Mutating a nanobody against a tail completion protein

The target is a tail completion protein, or possibly one domain of it. The nanobody is modelled against a hydrophobic patch of beta strands, bordered by helical segments and a loop rich in charged residues.

Target sequence: MTLNQIISTIQSASESHKQVNKFIVGELDFTEENLKYYPLIWLVPNGFNFDTEGKKVTYNFMLMVLDRHFESQTNMIEVLSDTALILQDIITLCKRNTYQDDVFFSVNGNAEAIMDNKADILAGYGVEINVEVPYSESYCDIPL

Starting nanobody: EVQLVESGGGLVQAGGSLRLSCVASGINASLFFAAWYRQPPGNERDWVATILSRYTFYADSVKGRFTVSRDNAKNTLYLQMNSLEPEDTATYYCWDAQRLIWGQGTLVTVSS

The two are predicted to dock like this:
């Protein structure tokens, strides 16, 4: 499974969630047009590592769920609660959708609140995720 | 209602350092979700760095040389630029991603 296929898996899980309005990836989707829609899922690829002895590649991401509260911030806790559940749902869907593959989704550390006390109109949750896939040493597939 | 004013640009020799500031003013001003972009002479505007709360993200071309940060008490976003190269010559813009507003820009010129 390639990086592009991993991203497509996360995108499909995110877009299948009825509460999710937008999914964006990296800086290429970071545009005024895309940032008008909430709840927003933002996936940021954060490199990979591989273990040739263990025959695996691990791709690292930051996965974030953001939502708005426009008026008085009186619903900040509701936004945090809702975005935390959306984050958990997306990870559950990713695991469910790949359980027959040699693909393993894991969370690295805690999901942490994305908020500030001052004049913010956004809040949410983010977490680092790792996606482990098989590393084939087959040089027959190398385009030479 | 919220306005962004960049400052700290200027002429600097290659290998030098510069710190840009972006001050947000207005009712409930905040740079919680904000970015730096740059526009080299005669080219399109390129993404440089983003801050979202405590998370920071960088273009590959500036990783390890540039640092984005903010001071909430001053409603100010900073871009610390180290090991500057002539290719870093551009007008640098602050962008508030919560409100979708731009500053007017500050010019950085890096000479060899």
């Amino acid at each position: 499974m390639t990086l592009n296929q991993i991203i497509s898996t996360i995108q499909s899980a995110s877009e299948s969630h009825k509460q999710v309005n937008k999914f964006i990836v990296g800086e290429l989707d970071f545009t005024e047009e895309n940032l008008k829609y909430y709840p927003l899922i933002w996936l940021v690829p954060n490199g990979f590592n591989f273990d040739t002895e263990g025959k695996k590649v691990t791709y690292n991401f930051m996965l974030m769920v953001l939502d708005r509260h426009f008026e008085s911030q009186t619903n900040m806790i509701e936004v945090l609660s809702d975005t935390a559940l959306i984050l958990q749902d997306i990870i559950t869907l990713c695991k469910r959708n790949t359980y027959q593959d040699d693909v393993f989704f894991s969370v690295n550390g805690n999901a942490e609140a994305i908020m500030d006390n001052k004049a913010d109109i956004l809040a949410g949750y983010g977490v680092e995720i790792n996606v482990e896939v098989p590393y084939s040493e087959s040089y027959c597939d190398i385009p030479l | 209602e919220v306005q962004l004013v960049e400052s700290g640009g200027g002429l600097v020799q290659a290998g030098g350092s510069l710190r840009l500031s972006c001050v947000a003013s207005g009712i409930n001003a905040s740079l919680f979700f904000a970015a730096w972009y740059r526009q080299p002479p005669g080219n399109e505007r390129d993404w440089v760095a983003t801050i979202l709360s405590r998370y920071t993200f960088y273009a590959d071309s500036v990783k390890g040389r540039f640092t984005v940060s903010r001071d909430n008490a001053k409603n100010t976003l900073y871009l610390q630029m180290n090991s500057l190269e002539p290719e870093d010559t551009a007008t640098y813009y602050c962008w508030d991603a919560q409100r979708l507003i731009w500053g007017q820009g500050t010019l950085v010129t890096v000479s060899s």

Residues are numbered sequentially along each chain, not by an antibody scheme. The target's patch includes Trp42, Val44, Met62, Met64, Leu66, Ile114 and Leu122. It is flanked by the stretch from Glu27 to Tyr38, which carries Phe30, and by the loop from Met115 to Ile121.

All structures and effects on binding described here are computed, with outcomes taken from an interface score rather than an experiment. Each variant is built on and compared with the template, the best design so far, which is initially the starting nanobody.

The first mutation is Q98M in CDR3, where the binder's Gln98 lies against target Ile121 and Leu122 and hydrogen-bonds to their backbone. The change is predicted to be neutral, so the template stays. Methionine still touches Leu122 but gives up the hydrogen bonds, suggesting that they bring little net benefit.

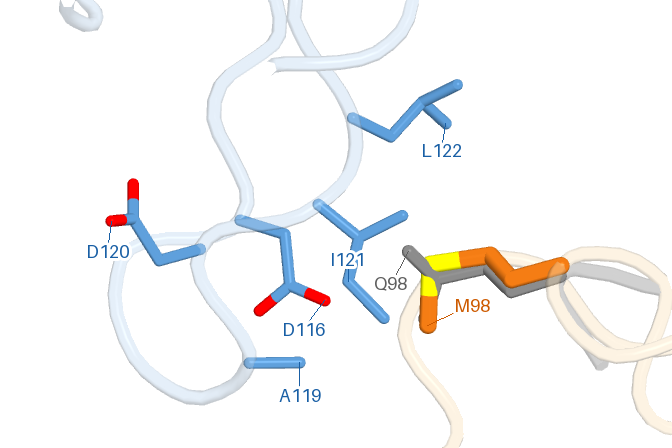
Q98M is shown with the old side chain in gray, the new one in orange and target residues, including Ile121 and Leu122, in blue. Each close-up shows one of several predicted models, with close polar atoms joined by dashes; the text counts only contacts that most of the models share.

In CDR1, F32H replaces a phenylalanine resting on target Ile114, Met115, Asp116, Asp120 and Leu122. The variant scores about level with the template. Histidine trades the hydrophobic contacts for hydrogen bonds to target Asn117 and Asp120, apparently an even exchange beside this polar loop.

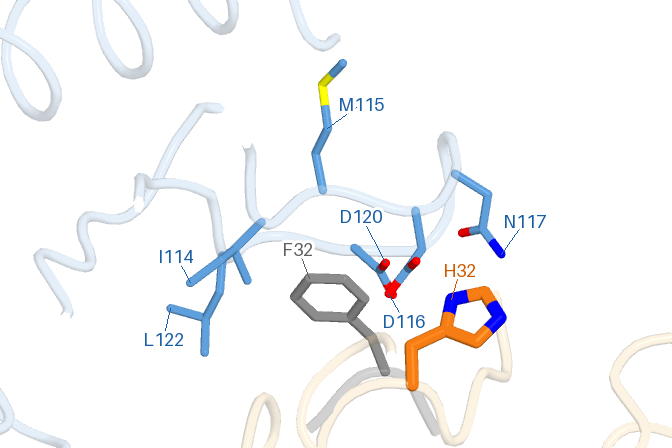
F32H is shown with target Ile114, Asp116, Asn117 and Asp120.

L100M alters a CDR3 leucine that touches target Glu32. Its predicted effect is neutral. Methionine lies against Leu35 and Lys36 of the target instead, probably swapping one modest helix contact for another.

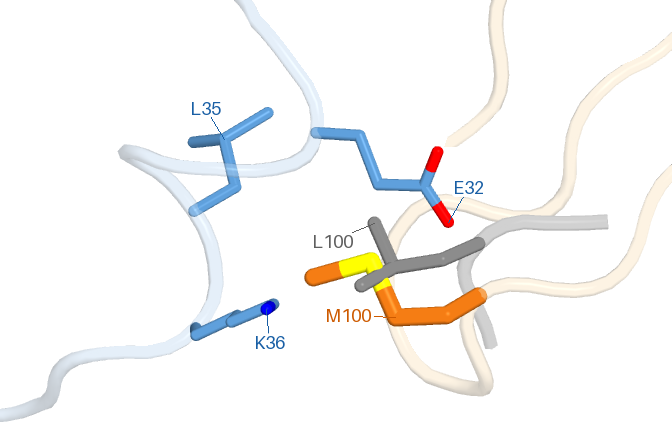
L100M appears beside target Glu32, Leu35 and Lys36.

The next variant combines F32Y, T50P and Q98M. The binder's Phe32 and Gln98 meet the target's charged loop, while Thr50 in CDR2 touches target Phe30. Together the mutations are predicted to be strongly deleterious. The complex cannot be modelled reliably, so contacts offer no explanation. Proline, which lacks a backbone amide hydrogen, may disturb the strand leading into CDR2, but its effect is not isolated.

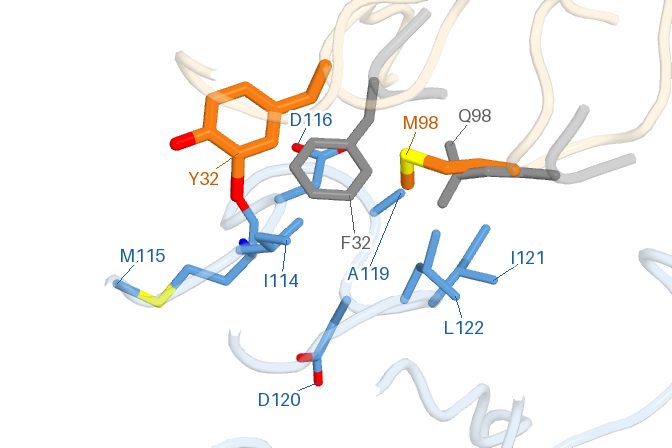
Q98M and F32Y are shown with target Ile114, Asp116, Asp120 and Leu122.

F57V changes a CDR2 phenylalanine that covers target Trp42, Val44 and Met64. This variant is inferior by the score. Of those partners valine reaches only Val44, so the strand surface seems to need a broader side chain here.

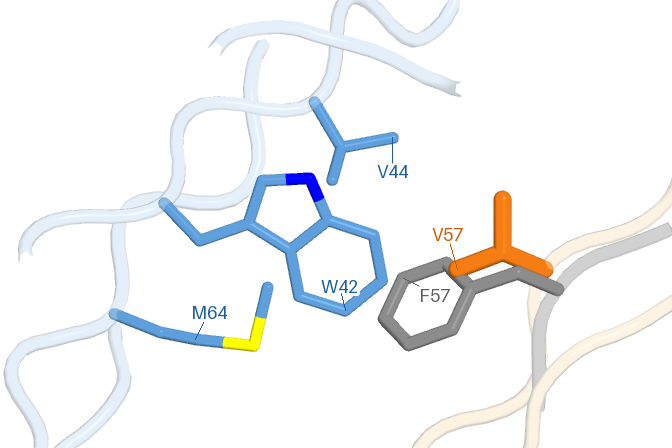
F57V is drawn with target Trp42, Val44 and Met64.

Also in CDR2, L52Y replaces a leucine seated among target Trp42, Leu66 and Ile114. It is predicted to destabilize the complex greatly. Tyrosine keeps those partners and adds Met64, although binder Arg70 loses its salt bridge to target Asp116. The contacts do not readily explain so large a penalty; the ring may crowd the site or bury its hydroxyl without a partner.

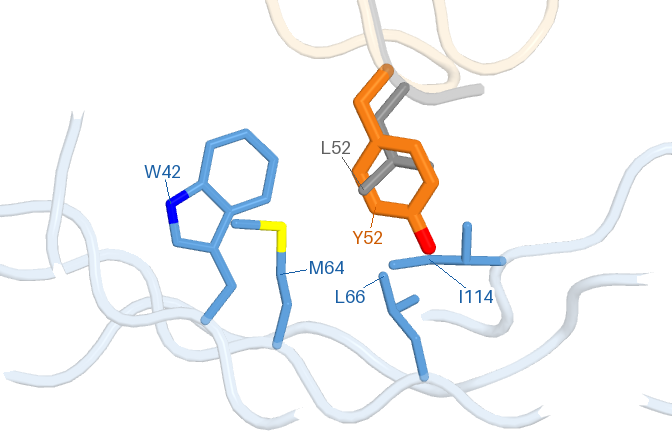
L52Y is shown among target Trp42, Met64, Leu66 and Ile114.

L52A, W95F and L100R come together. Leu52 sits on the hydrophobic patch, Trp95 in CDR3 touches target Phe30, Glu32 and Leu35, and Leu100 also meets Glu32. The combination is predicted to be deleterious. The nanobody shifts, with Ala52 only grazing target Met64 and Phe95 retaining just Phe30. Arg100 hydrogen-bonds to target Tyr38 and the Leu35 backbone, which apparently fails to repay the lost packing.

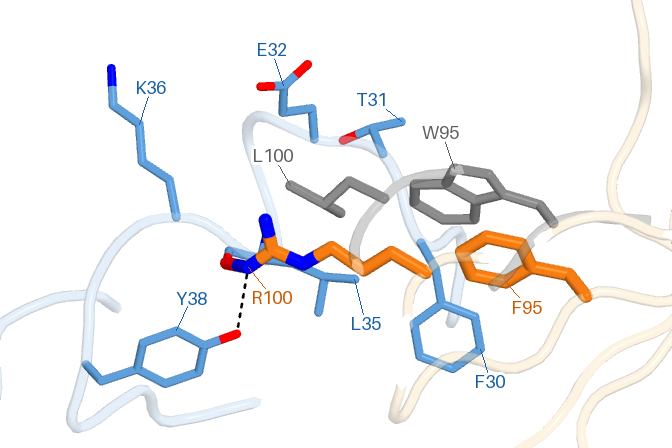
L100R and W95F appear with target Phe30, Glu32, Leu35 and Tyr38.

F33P is paired with Q98W. Phe33 in CDR1 contacts target Phe30, Trp42 and Leu122, and Gln98 bonds to the target backbone at Ile121 and Leu122. By the score, the pair is far inferior. No dependable binding arrangement emerges, leaving the lost ring, the proline's backbone constraint and the tryptophan's bulk all possible causes.

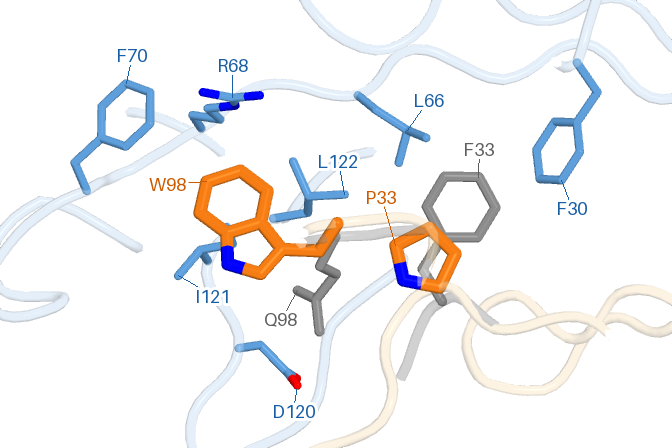
Q98W and F33P are laid onto the template's pose, near target Phe30, Arg68 and Leu122.

Another variant joins F33Y to R54Y. Phe33 faces the hydrophobic patch, while Arg54 in CDR2 forms a salt bridge with target Glu112 and a hydrogen bond to the Ala113 backbone. The predicted result is strongly deleterious. The model cannot place this nanobody with any certainty. Either a hydroxyl in nonpolar surroundings or the loss of the charge pair could be responsible.

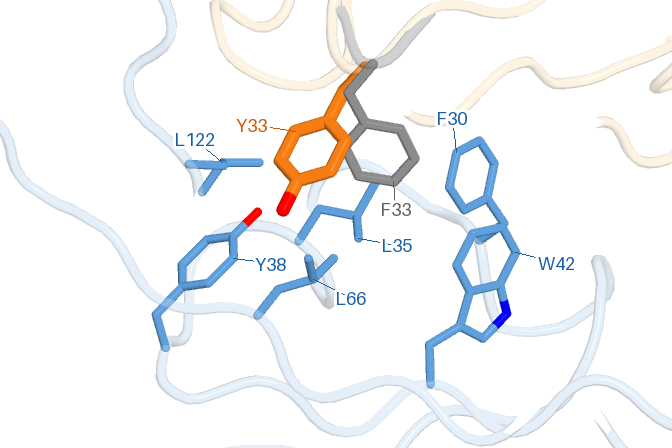
F33Y is overlaid on the template's pose, with target Phe30, Trp42, Leu66 and Leu122.

N28V, T50W and F57W alter a CDR1 asparagine that just brushes target Ala119, the threonine on target Phe30 and the phenylalanine over target Trp42, Val44 and Met64. The set is predicted to be neutral. On the target, Val28 now meets Lys118, Trp50 spans Phe30, Trp42 and Val44, and Trp57 covers Val44, Met62 and Met64. There seems to be room for large rings here, though no net gain follows.

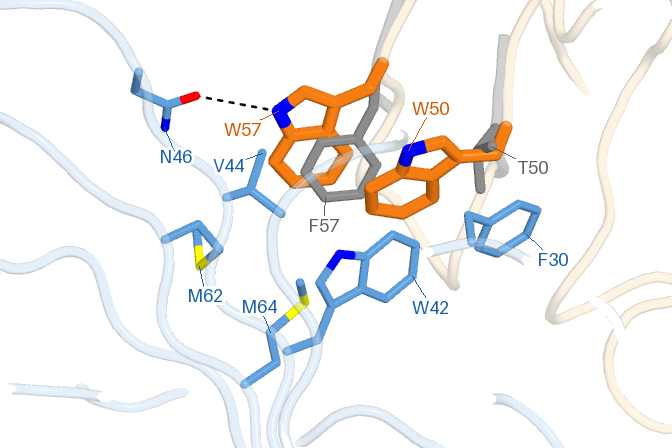
F57W and T50W are shown with target Phe30, Trp42, Val44, Met62 and Met64.

F33L, L52F and S53P exchange the side chain types of Phe33 and Leu52, both on target Trp42, and replace a CDR2 serine at the fringe of target Ile114 and Met115. The variant scores as inferior to the template. Leu33 holds only target Phe30, Phe52 adds target Met64, and Pro53 has no lasting contact. A ring at 52 may be a poor substitute for one at 33, though the proline could also contribute.

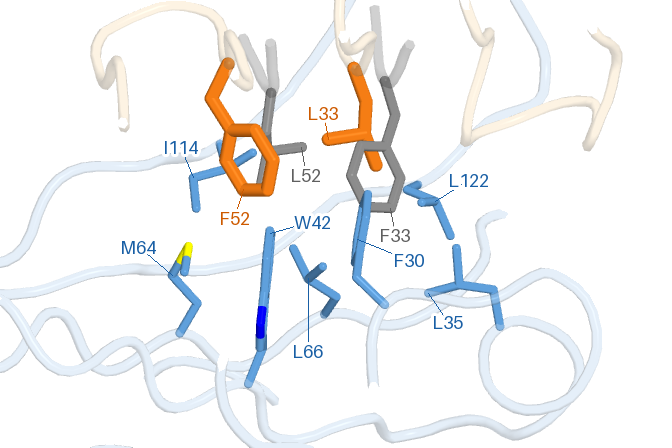
L52F and F33L are drawn with target Phe30, Trp42, Met64 and Leu122.

T50I changes only the threonine that touches target Phe30. This mutation is predicted to be beneficial, and the variant becomes the template. Isoleucine reaches target Glu27 and Trp42 as well as Phe30, and binder Phe33 gains contact with target Leu35. Isoleucine is beta-branched like threonine but larger and wholly nonpolar, which probably suits these aromatic neighbors.

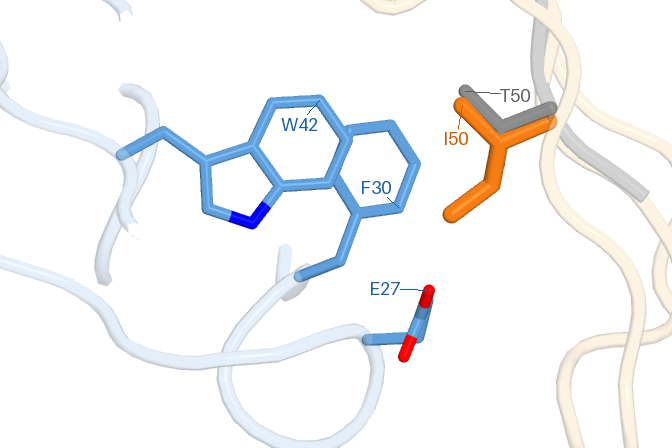
T50I appears with target Glu27, Phe30 and Trp42.

On this template, F33W, L52P and S53H revisit the phenylalanine and leucine on the hydrophobic patch and the serine at its edge. They are predicted to destabilize the complex severely. Trp33 spreads onto target Leu66 and Ile114, Pro52 meets target Phe30 and Trp42, and His53 touches Ile114, which binder Tyr55 no longer reaches. Contacts remain plentiful, so the cost may lie in crowding or loop strain.

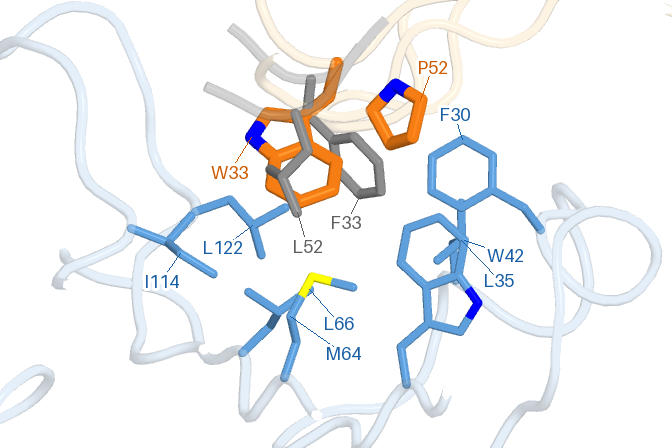
F33W and L52P are shown with target Phe30, Trp42, Leu66 and Ile114.

L52P is then made alone, removing the leucine that touches target Trp42, Leu66 and Ile114. It is inferior by the score, though less so than the triple mutant. Proline keeps only Trp42 and may also distort CDR2. The comparison suggests that F33W, S53H or both add a penalty in the preceding variant.

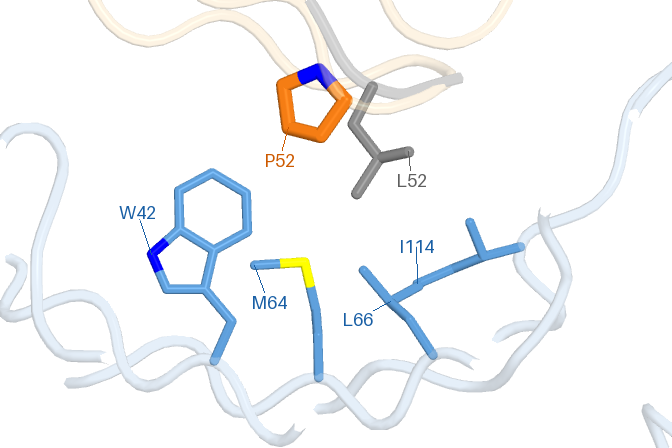
L52P is drawn with target Trp42, Met64, Leu66 and Ile114.

F33V, Y55W and W95N change aromatic residues in all three CDRs. Phe33 and Trp95 both contact target Phe30 and Leu35, and Tyr55 lies on target Met62 and Ile114. A large deleterious effect is predicted. The nanobody moves, Val33 retains only target Phe30 and Leu122, and Asn95 finds no stable partner. Trp55 extends to target Glu112 and Gly126, but the loss of aromatic surface elsewhere plausibly dominates.

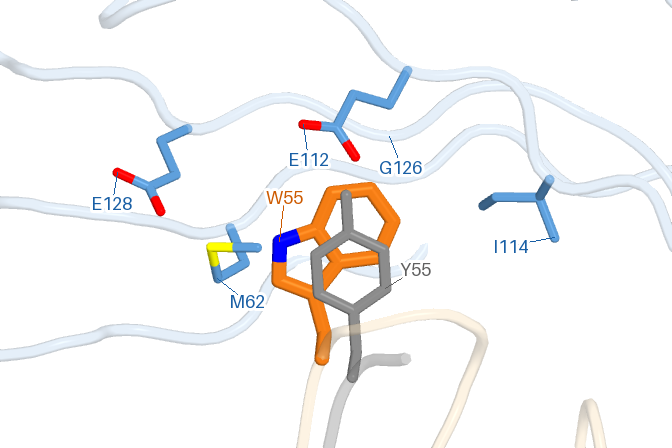
Y55W is shown with target Met62, Glu112, Ile114 and Gly126.

Next come F32Y and R54K. In the current template, Phe32 rests on target Ile114, Met115 and Asp116, and Arg54 pairs with target Glu112. The mutations are predicted to stabilize the complex, and both join T50I in the template. Tyr32 preserves the packing and adds a hydrogen bond to the Met115 backbone, while Lys54 keeps the salt bridge. Binder Ser30 and Gln98 also gain hydrogen bonds to Asp116. Better polar pairing with the loop is a likely reason, although neither mutation can be credited alone.

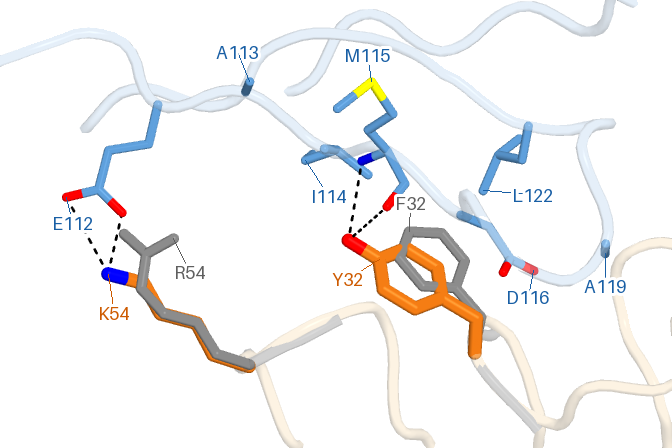
F32Y and R54K appear with target Glu112, Ile114, Met115 and Asp116.

N28G and Q98S shorten an asparagine that skims target Lys118 and Ala119 and a glutamine now bonded to target Asp116 and the Leu122 backbone. The score is essentially unchanged, and the template is retained. Gly28 stays marginal, while Ser98 bonds through its own backbone to target Arg68. Neither original side chain appears essential.

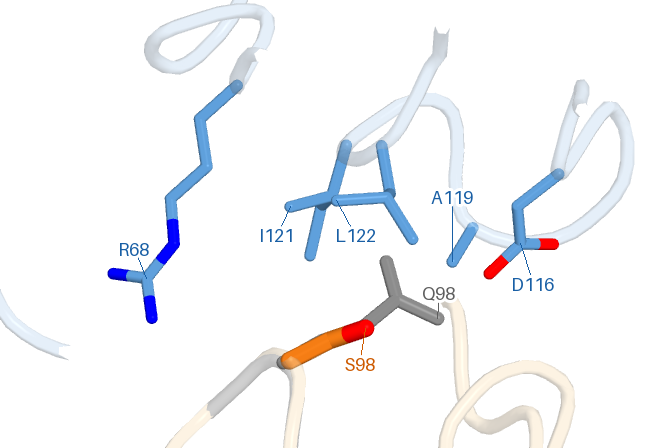
Q98S is shown with target Arg68, Asp116 and Leu122.

L52V and F57Y are then combined with Q98S. Leu52 contacts target Trp42, Leu66 and Ile114, Phe57 now lies on target Glu27, Trp42 and Val44, and Gln98 bonds to target Asp116 and Leu122. The variant is superior by the score and becomes the template. Val52 sits against target Phe30 and Trp42, Tyr57 keeps the same partners, and Ser98 hydrogen-bonds to target Asp120 while touching Ile121 and Leu122. Binder Phe33 moves from target Phe30 and Leu35 toward Ile114 and Asp120. The gain may come from this collective repacking, and no single mutation can be assigned it.

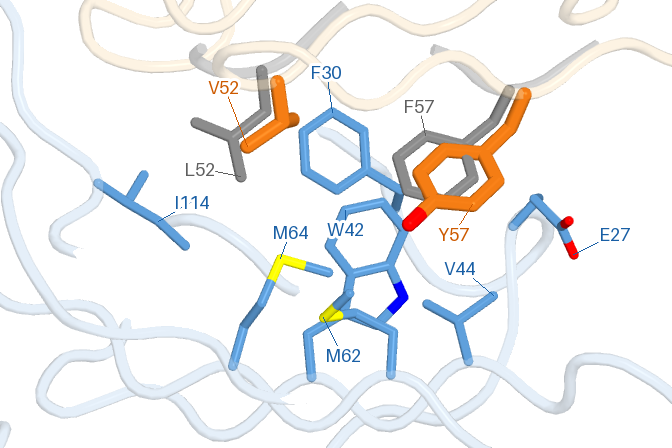
F57Y and L52V are drawn with target Glu27, Phe30, Trp42 and Val44.

This last template is the best design overall. It carries F32Y, T50I, L52V, R54K, F57Y and Q98S, has a confidently modelled interface, and is far superior to the starting nanobody by the score.

Final nanobody: EVQLVESGGGLVQAGGSLRLSCVASGINASLYFAAWYRQPPGNERDWVAIIVSKYTYYADSVKGRFTVSRDNAKNTLYLQMNSLEPEDTATYYCWDASRLIWGQGTLVTVSS

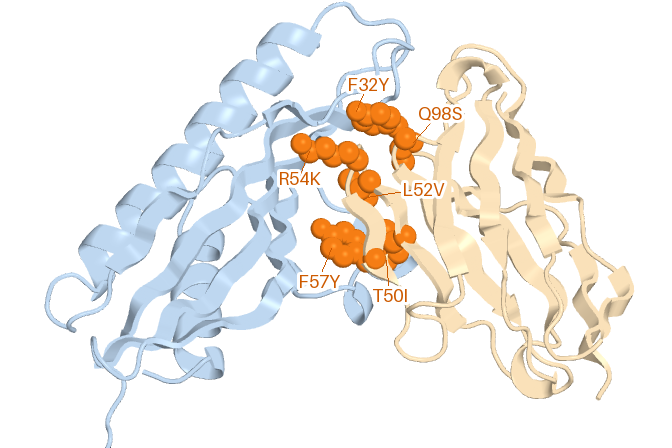
The final complex is shown with the target in pale blue, the binder in pale orange and the side chains that differ from the start as orange spheres.

The predictions favor a binder that covers the target's Phe30 and hydrophobic strands with a mix of aromatic and aliphatic side chains. On the binder, that means phenylalanine at 33, isoleucine at 50, a compact branched residue such as valine or leucine at 52, and aromatic rings at 55 and 57, with Trp95 reaching toward target Leu35. Around this core they favor polar partners: Tyr32 for the target's Met115 backbone, a positive charge at 54 for target Glu112, and hydrogen-bonding residues at 30 and 98 for the loop's aspartates. Binder positions 28, 98 and 100 appear relatively tolerant.

The predictions argue against tyrosine or proline at 52 and against shrinking 57 to valine. Every variant that replaces Phe33 or Trp95, or puts proline elsewhere in CDR2, is also inferior by the score, although that evidence comes only from combined mutations. At this site, added bulk and extra contacts do not by themselves improve predicted binding, and a close fit appears to matter more.